# Reshaping a nanobody against a ribbon-helix-helix protein

An aspartate sits on a helix of this target, a negative charge amid greasy side chains, with a loop tryptophan to one side and a helical phenylalanine to the other. The target is a ribbon-helix-helix domain-containing protein from Azospirillum agricola, and the binder is a nanobody. All structures and binding changes here are computed predictions, not laboratory observations.

Target sequence: MIHLENSAARNAPSSPASPAPADAADLISWPLVVARTIPLDGRHVRLRLETAVWDGLEAIAAEEGRGVRDLCGELDAARPANTPLTSAIRNHVLAHFRNAAQR

Starting nanobody: QVQLVESGGGLVQAGGSLRLSCAASGRTSGTFISGWFRQAPGKEREFVAVVTKYIGRTDYAHSVKGRFTISRDNAKNTVYLQMNSLKPEDTAVYYCAVLDVLLLGGGFDYWGQGTQVTVSS

Computed backbone of the complex, before any changes:
Amino acid sequence: MIHLENSAARNAPSSPASPAPADAADLISWPLVVARTIPLDGRHVRLRLETAVWDGLEAIAAEEGRGVRDLCGELDAARPANTPLTSAIRNHVLAHFRNAAQR
Amino acid sequence: QVQLVESGGGLVQAGGSLRLSCAASGRTSGTFISGWFRQAPGKEREFVAVVTKYIGRTDYAHSVKGRFTISRDNAKNTVYLQMNSLKPEDTAVYYCAVLDVLLLGGGFDYWGQGTQVTVSS
């Protein structure tokens, strides 16, 4: 059963193009994925991540007393060559909160 | 396991105001996105408002924009919905919901039992 899609939210703003169906987002009128431009080593990187991932990244940065840009830069530098930065960020956020949930 | 308890519903005359509260307890470490939904008799449940815990981004259904305000008290794990200029069309059961970042399923994972709001003419 797809619990996350059992209610439809009609209040999404009109979309200009033919967007993908709002699956579980039928319950939310805002984008589940947000793009932000992050300055890294003198260049700008545009990252598309889920809103929950951005919020989790902000929480981690705040806990560590640093900015999201600095945290993204550290993750970029530490990631394996075959791992996209967005994947490194998602993995970091999920691992952080999975470990917190298990404590 | 997150438990959500809504309060603040009731009967109010058109043009009046109510403030709903949703207190979250249990394992809340991953619950960064909170929202309000409502369901009127004979209608589908619809989105009302959403807020994120740390960035503080909010969004609203078109039908309530400018009249309703969502906010959050992170110290109390409580989200609020301030409803002003209420109309009979706002009559519904209002549900609090939270999205758990650990589940990343694109929808809300935990739901309260709802609180009735009735707006009389």

Numbering runs sequentially along each chain, not by an antibody scheme. At the start, the nanobody's CDR2 loop hydrogen-bonds to that aspartate, Asp55, and leans on the target's Trp30, while CDR1 and CDR3 meet the target's Phe97. Each mutant is built on the current lead and compared with it.

## L99P and V101L

What happens when CDR3 gains a proline and a longer side chain? Leu99 only grazes the target's Ala52, while Val101 rests against it. The pair is predicted to be tolerated, with no gain, and is not kept.

The pose shifts: Pro99 has no stable contact, Leu101 reaches the target's Leu94, and the binder's Leu102 leaves the target's Phe97 and Arg98. Gains and losses may cancel.

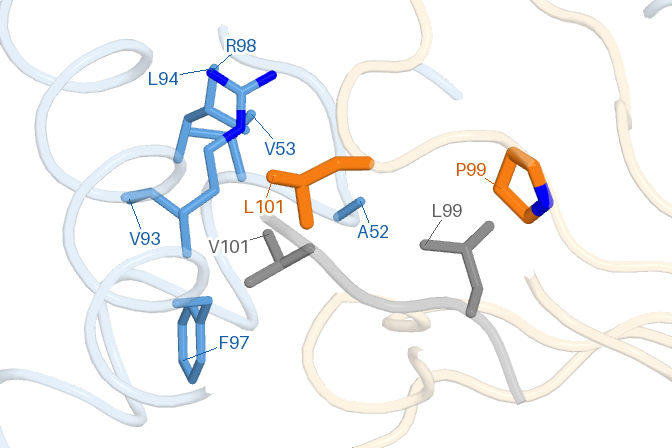
L99P and V101L near target Ala52 and Leu94, with old side chains in gray, new ones in orange and target residues in blue. Here and below, any dashes link polar atoms that lie close in one sampled model; some don't hold up in repeat predictions, and the text doesn't count them.

## K53G and V101L

How does V101L fare beside a glycine in CDR2? Lys53 brushes the target's Asp55, and Val101 touches its Ala52. This mutant comes out behind in the prediction, with no reliable pose. Since Leu101 is tolerated alongside Pro99, suspicion falls on Gly53, which may loosen CDR2.

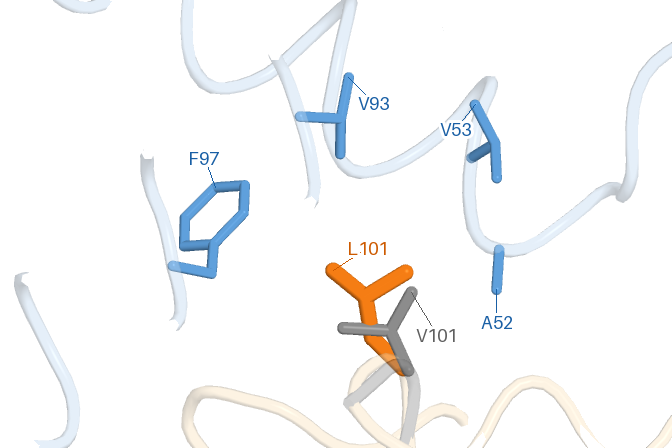
V101L beside target Ala52, Val53, Val93 and Phe97.

## Y54R and D109Y

Can arginine replace the CDR2 tyrosine while CDR3 gains a tyrosine? Tyr54 lies against the target's Asp55 and Ala59, its backbone hydrogen-bonding to the aspartate, whereas Asp109 has no lasting contact. The swaps are predicted to weaken binding, and the pose becomes uncertain. A positive charge near Asp55 may not repay the loss of a flat ring.

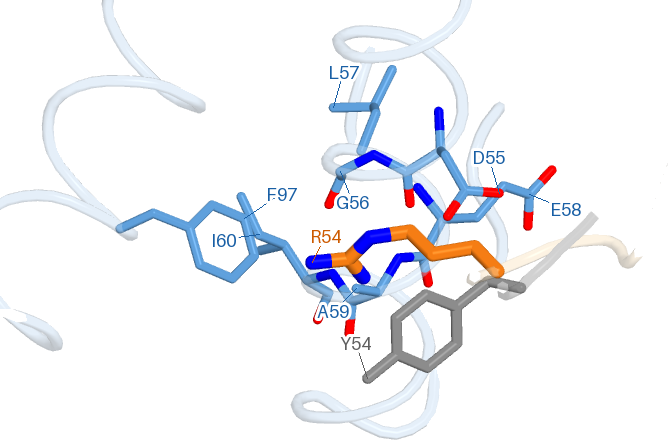
Y54R overlaid on the earlier pose, near target Asp55, Glu58 and Ala59.

## Y54R and L102W

What if Y54R comes with a tryptophan in CDR3? Tyr54 covers the target's Asp55 and Ala59, and Leu102 sits against its Phe97 and Arg98. The combination is predicted to be damaging. No dependable pose emerges, and either the lost tyrosine or crowding by tryptophan could be responsible.

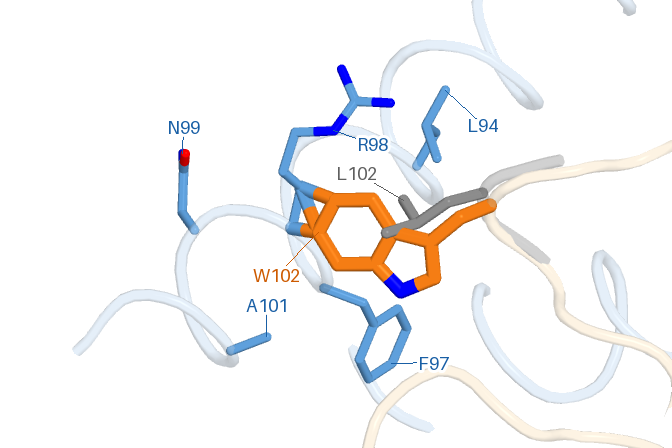
L102W beside target Leu94, Phe97 and Arg98.

## Y54H and I55N

Would a more polar CDR2 suit the helix? Tyr54 and Ile55 both hydrogen-bond through their backbones to the target's Asp55, and Ile55 also touches its Trp54 and Glu58. The prediction puts this mutant behind, without a clear placement. Backbone bonds need no particular side chain in principle, so the loss may lie in the packing around them.

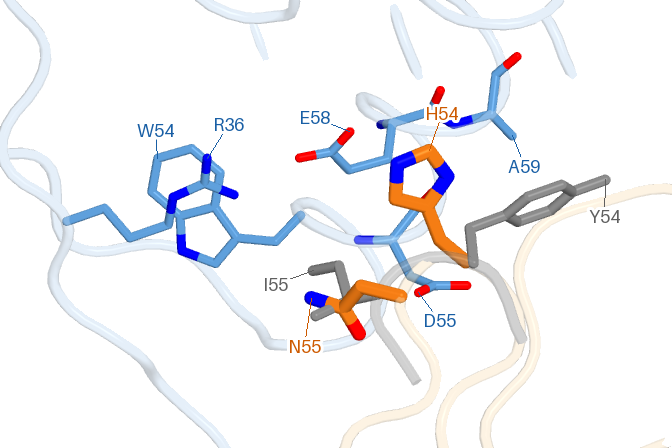
Y54H and I55N overlaid on the earlier pose, near target Trp54, Asp55 and Glu58.

## Y54V and D59K

What about valine plus a charge reversal in CDR2? Tyr54 contacts the target's Asp55 and Ala59, while the binder's Asp59 rests on the target's Trp30. Binding is predicted to weaken, and the pose is unresolved. Arginine, histidine and valine at 54 all appear in losing mutants, which suggests that tyrosine fits best, though none is tested alone.

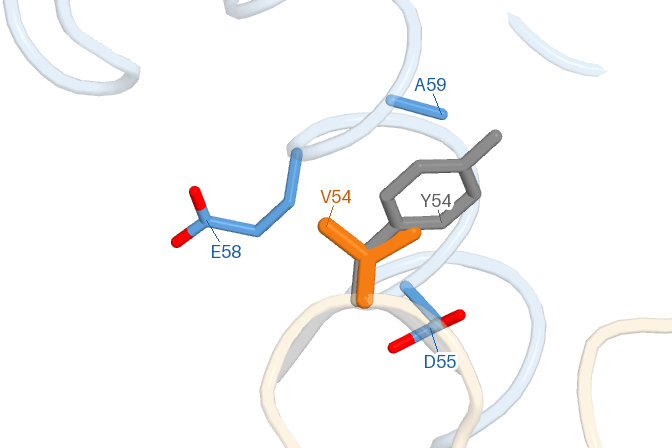
Y54V overlaid on the earlier pose, near target Asp55, Glu58 and Ala59.

## R27K and L104F

Do swaps within a chemical family matter? Arg27 in CDR1 touches the target's Ala101, and Leu104 in CDR3 its Leu94. The predicted effect is neutral, so the current lead stays.

Phe104 still meets the target's Leu94, while Lys27 has no steady partner and the shifted binder gives up some packing on the target's Thr51 and Arg98. Position 104 seems to have room for a ring.

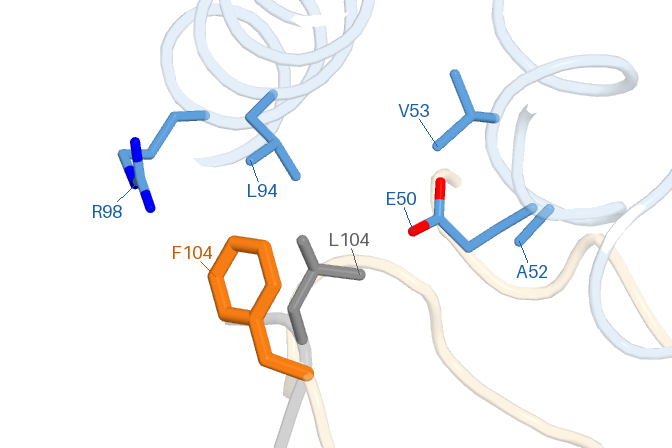
L104F beside target Glu50, Val53 and Leu94.

## T52N and R57M

Can CDR2 take an amide and a methionine? Thr52 touches the target's Trp30 and hydrogen-bonds to its Asp55, while Arg57 skims its Trp30, Pro31 and Val34. The pair comes out behind in the prediction and finds no convincing pose. Asparagine may fail to reproduce threonine's geometry, although R57M could contribute.

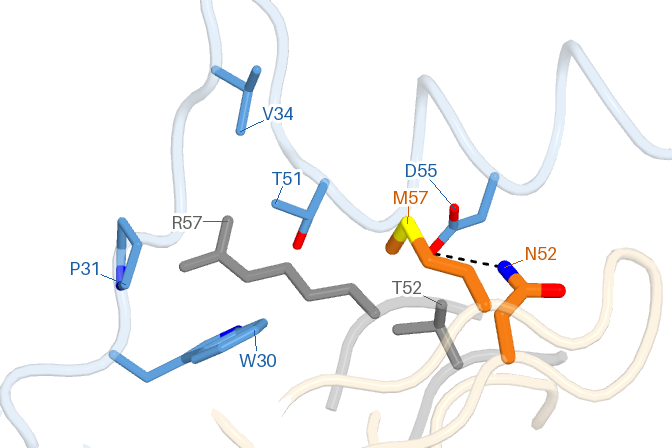
T52N and R57M near target Trp30, Pro31, Val34 and Asp55.

## S29H and Y54R

How does Y54R behave with a histidine in CDR1? Ser29 lightly touches the target's Phe97 and Ala101, and Tyr54 lies over its Asp55 and Ala59. These swaps are predicted to be damaging, leaving the placement in doubt. Y54R loses with three different partners, making it the likelier cause.

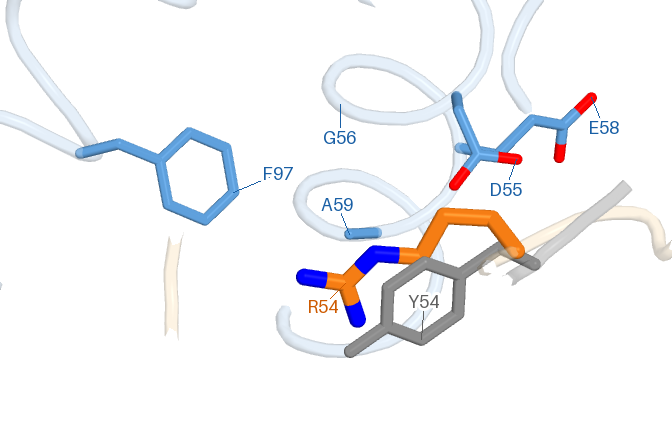
Y54R overlaid on the earlier pose, near target Asp55, Ala59 and Phe97.

## G106D and F108Y

What does extra polarity do in CDR3? Gly106 grazes the target's Leu32, and Phe108 leans on its Ile28. The mutant is predicted to weaken binding, and no trustworthy pose results. A carboxylate and a hydroxyl may be poor company for those hydrophobic residues.

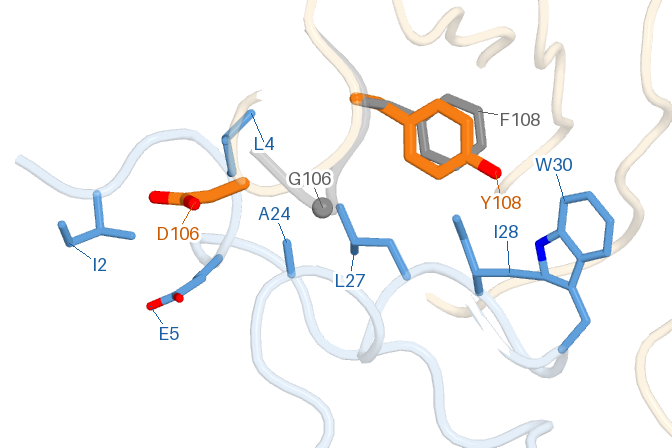
G106D and F108Y overlaid on the earlier pose, near target Leu27, Ile28 and Trp30.

## S29Y and T52H

Can rings replace small hydroxyl side chains? Ser29 skims the target's Phe97 and Ala101, while Thr52 touches its Trp30 and hydrogen-bonds to its Asp55. The mutant comes out level in the prediction and is not carried forward.

In a shifted pose, Tyr29 covers the target's Phe97, Ala100 and Ala101. His52 touches the target's Asp55 without the hydrogen bond, and the binder's Asp59 gains one to the target's Trp30. The new contacts may offset the lost bond.

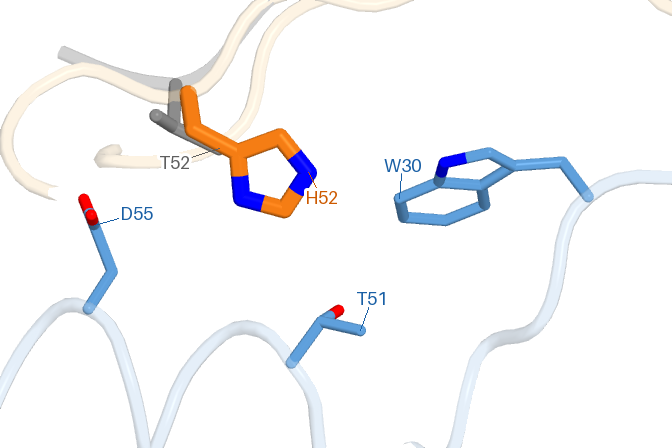
T52H near target Trp30, Thr51 and Asp55, with the old binder overlaid on the new pose.

## S29F and F32L

What if CDR1 gains a ring in one place and loses one in another? Ser29 only brushes the target's Phe97 and Ala101, while Phe32 presses on its Asp55, Gly56 and Phe97. The pair is predicted to strengthen binding greatly and becomes the current lead.

The pose adjusts, with Phe29 against the target's Phe97 and Ala100, and the binder's Leu32 against the target's Asp55 and Phe97. The binder's Arg27 gains a hydrogen bond to the backbone of target Ala101. Leucine may fit more easily, or the new ring may bury more surface, but their contributions cannot be separated here.

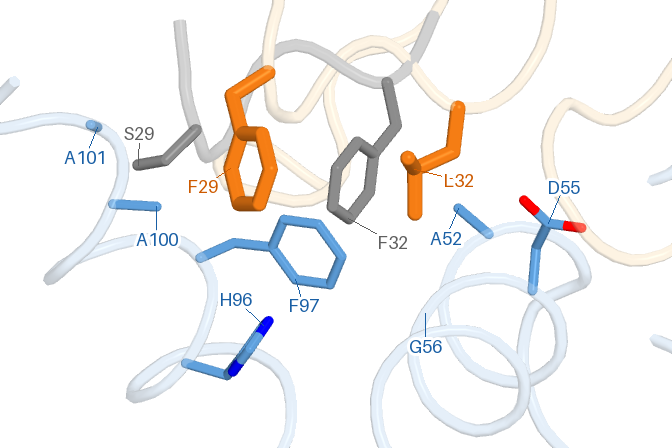
S29F and F32L beside target Asp55, Phe97 and Ala100.

## G105L and G106L

Would leucines in place of glycines extend the CDR3 interface? Gly105 has no stable contact, and Gly106 just reaches the target's Leu32. This mutant falls behind in the prediction. The pose moves and neither leucine finds a lasting partner, so the loop may lose useful flexibility for nothing.

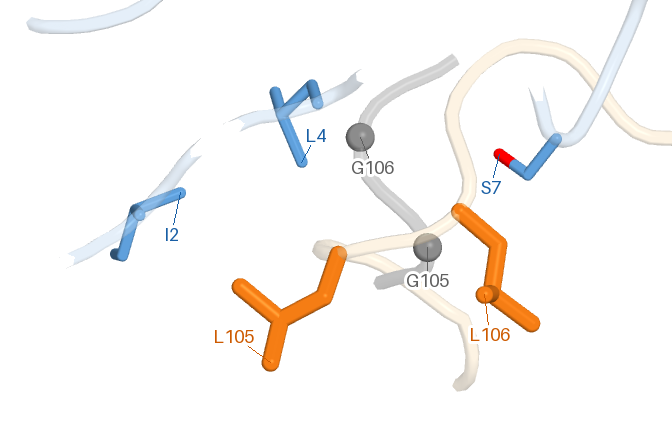
G105L and G106L near target Ile2, Leu4 and Ser7, with the old binder overlaid on the new pose.

## F29L and L104M

Are hydrophobic side chains interchangeable here? In the current lead, Phe29 contacts the target's Phe97 and Ala100, and Leu104 its Glu50 and Val53. The swaps are predicted to be severely damaging, with no settled pose. Both positions accept other residues in earlier mutants, and the contacts do not explain so large a drop.

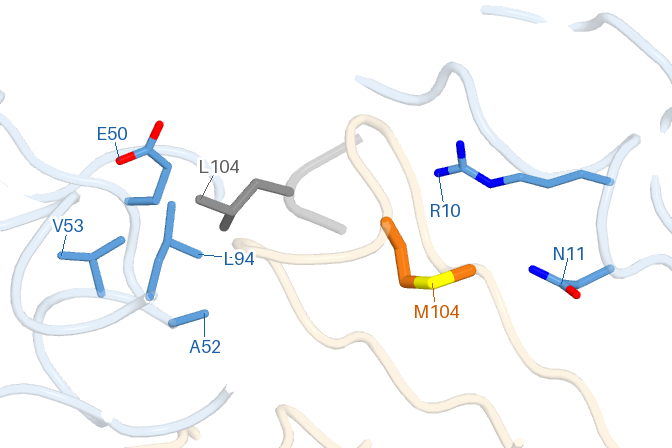
L104M overlaid on the earlier pose, near target Glu50, Val53 and Leu94.

## L99I and V101I

How do isoleucines sit in CDR3? Leu99 grazes the target's Ala52, and Val101 now nestles against its Ala52, Val53 and Phe97. The pair is predicted to be advantageous and joins the CDR1 swaps in the current lead.

Ile101 keeps valine's partners and adds the target's Val93, while Ile99 stays peripheral. The pose shifts, and the binder's Leu104 leaves the target's Val53. The extra carbon at 101 plausibly fills a hydrophobic gap, though Ile99 could help shape the loop.

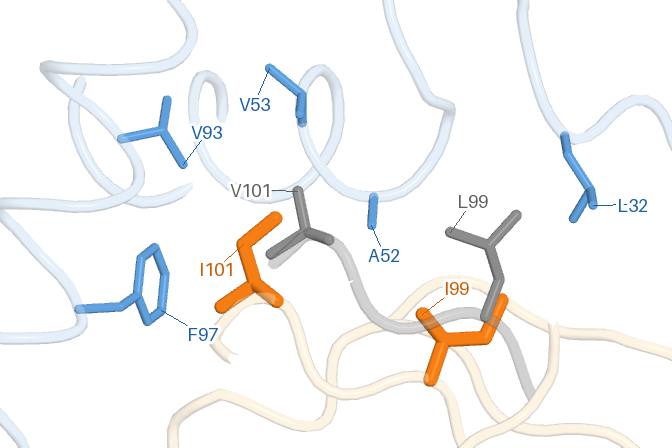
L99I and V101I beside target Ala52, Val53, Val93 and Phe97.

## R57L and I101W

What follows from tryptophan at 101 and leucine in CDR2? Ile101 sits among the target's Ala52, Val53, Val93 and Phe97, while Arg57 has no persistent contact. The mutant comes out far behind in the prediction and cannot be placed reliably. A recess that accommodates valine or isoleucine is probably too small for an indole, though R57L is not cleared.

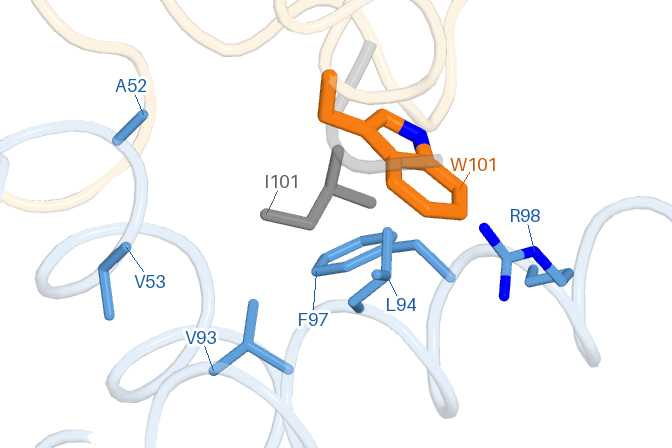
I101W among target Ala52, Val53, Val93 and Phe97.

## T52N and D109S

How does T52N fare with a serine in CDR3? Thr52 hydrogen-bonds to the target's Asp55, and Asp109 has no steady partner. Binding is predicted to weaken sharply.

In the altered pose, Asn52 touches the aspartate without that bond, and Ser109 remains unengaged. Asparagine is the common suspect in two losses. The missing bond is probably not the whole reason, since His52 also lacks it and is tolerated alongside Tyr29.

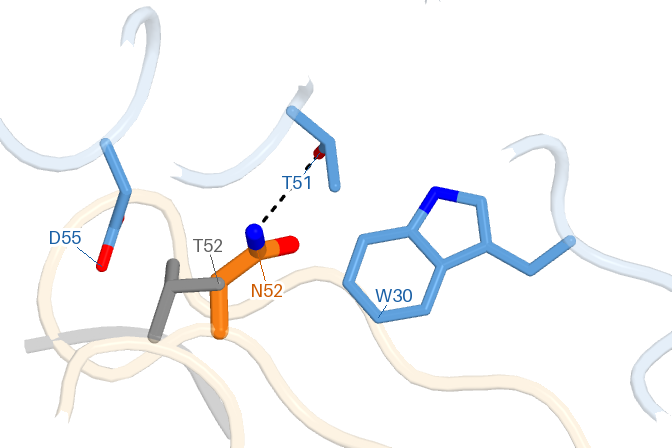
T52N beside target Trp30, Thr51 and Asp55.

## F29S and I55S

What happens when serines replace hydrophobic residues in CDR1 and CDR2? Phe29 now rests on the target's Ala100, and Ile55 on its Trp54, Asp55 and Glu58. The pair is predicted to be tolerated, leaving the current lead unchanged.

The pose shifts and Ser29 makes only glancing contact. Ser55 keeps the backbone bond to the target's Asp55 and adds a side-chain bond, perhaps compensating for lost packing. Giving up Phe29 without a net cost hints that F32L matters in the earlier gain.

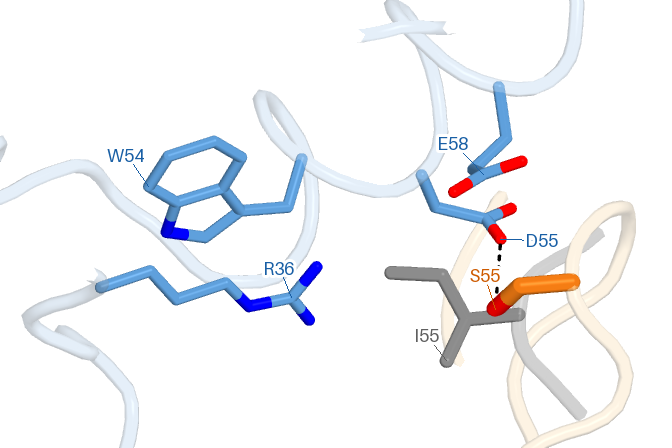
I55S beside target Trp54, Asp55 and Glu58.

## I55V and G56D

Can CDR2 take a shorter branch and an acid? Ile55 lies against the target's Trp54, Asp55 and Glu58, and the binder's Gly56 brushes that same aspartate. The prediction places this mutant behind.

Val55 keeps its backbone bond but loses the target's Trp54, and Asp56 finds no stable partner. As the pose moves, the binder's Leu32 leaves the target's Asp55. Because even serine is tolerated at 55, the new acid is the likelier problem, through charge repulsion or the loss of glycine's flexibility.

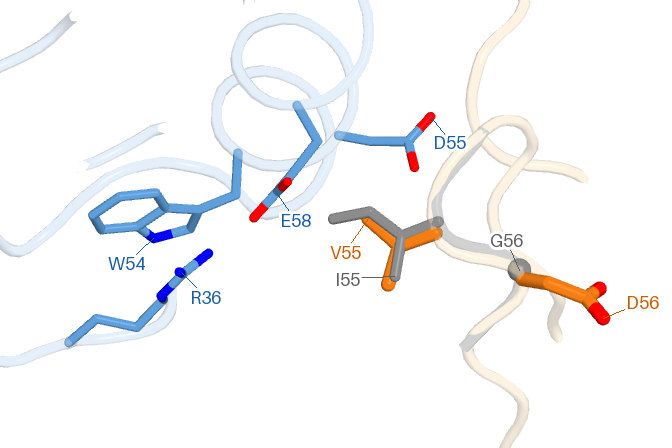
I55V and G56D near target Trp54, Asp55 and Glu58.

## S29F, F32L, L99I and V101I together

The best design carries these four swaps. It comes out far ahead of the start in the prediction, with a confidently modelled interface.

Final nanobody: QVQLVESGGGLVQAGGSLRLSCAASGRTFGTLISGWFRQAPGKEREFVAVVTKYIGRTDYAHSVKGRFTISRDNAKNTVYLQMNSLKPEDTAVYYCAVIDILLLGGGFDYWGQGTQVTVSS

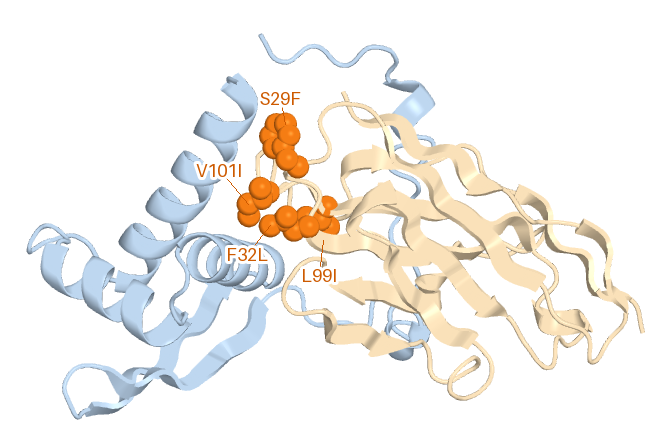
The whole final complex, with the target in pale blue, the binder in pale orange and side chains that differ from the start as orange spheres.

The predictions favor a CDR2 that cradles the target's Asp55, with hydrogen bonds from Thr52 and the backbones of Lys53, Tyr54 and Ile55. Tyrosine is preferred at 54, while 55 can offer isoleucine's packing or, apparently, serine's hydroxyl. Nearby, the binder's Ile33, Phe47 and Val50 cover the target's Trp30, though no swap tests them.

Around the target's Phe97, they favor medium-sized aliphatic side chains: leucine at binder positions 32 and 102, and isoleucine at 101, introduced together with Ile99. Phe29 adds contact at the edge but may be dispensable.

With the caution that every swap is tested in a pair, the predictions argue against replacing Tyr54 and against asparagine at 52, glycine at 53, an acid at 56 or tryptophan at 101 or 102. They also disfavor combining F29L with L104M, and favor leaving the CDR3 glycines at 105 and 106 alone.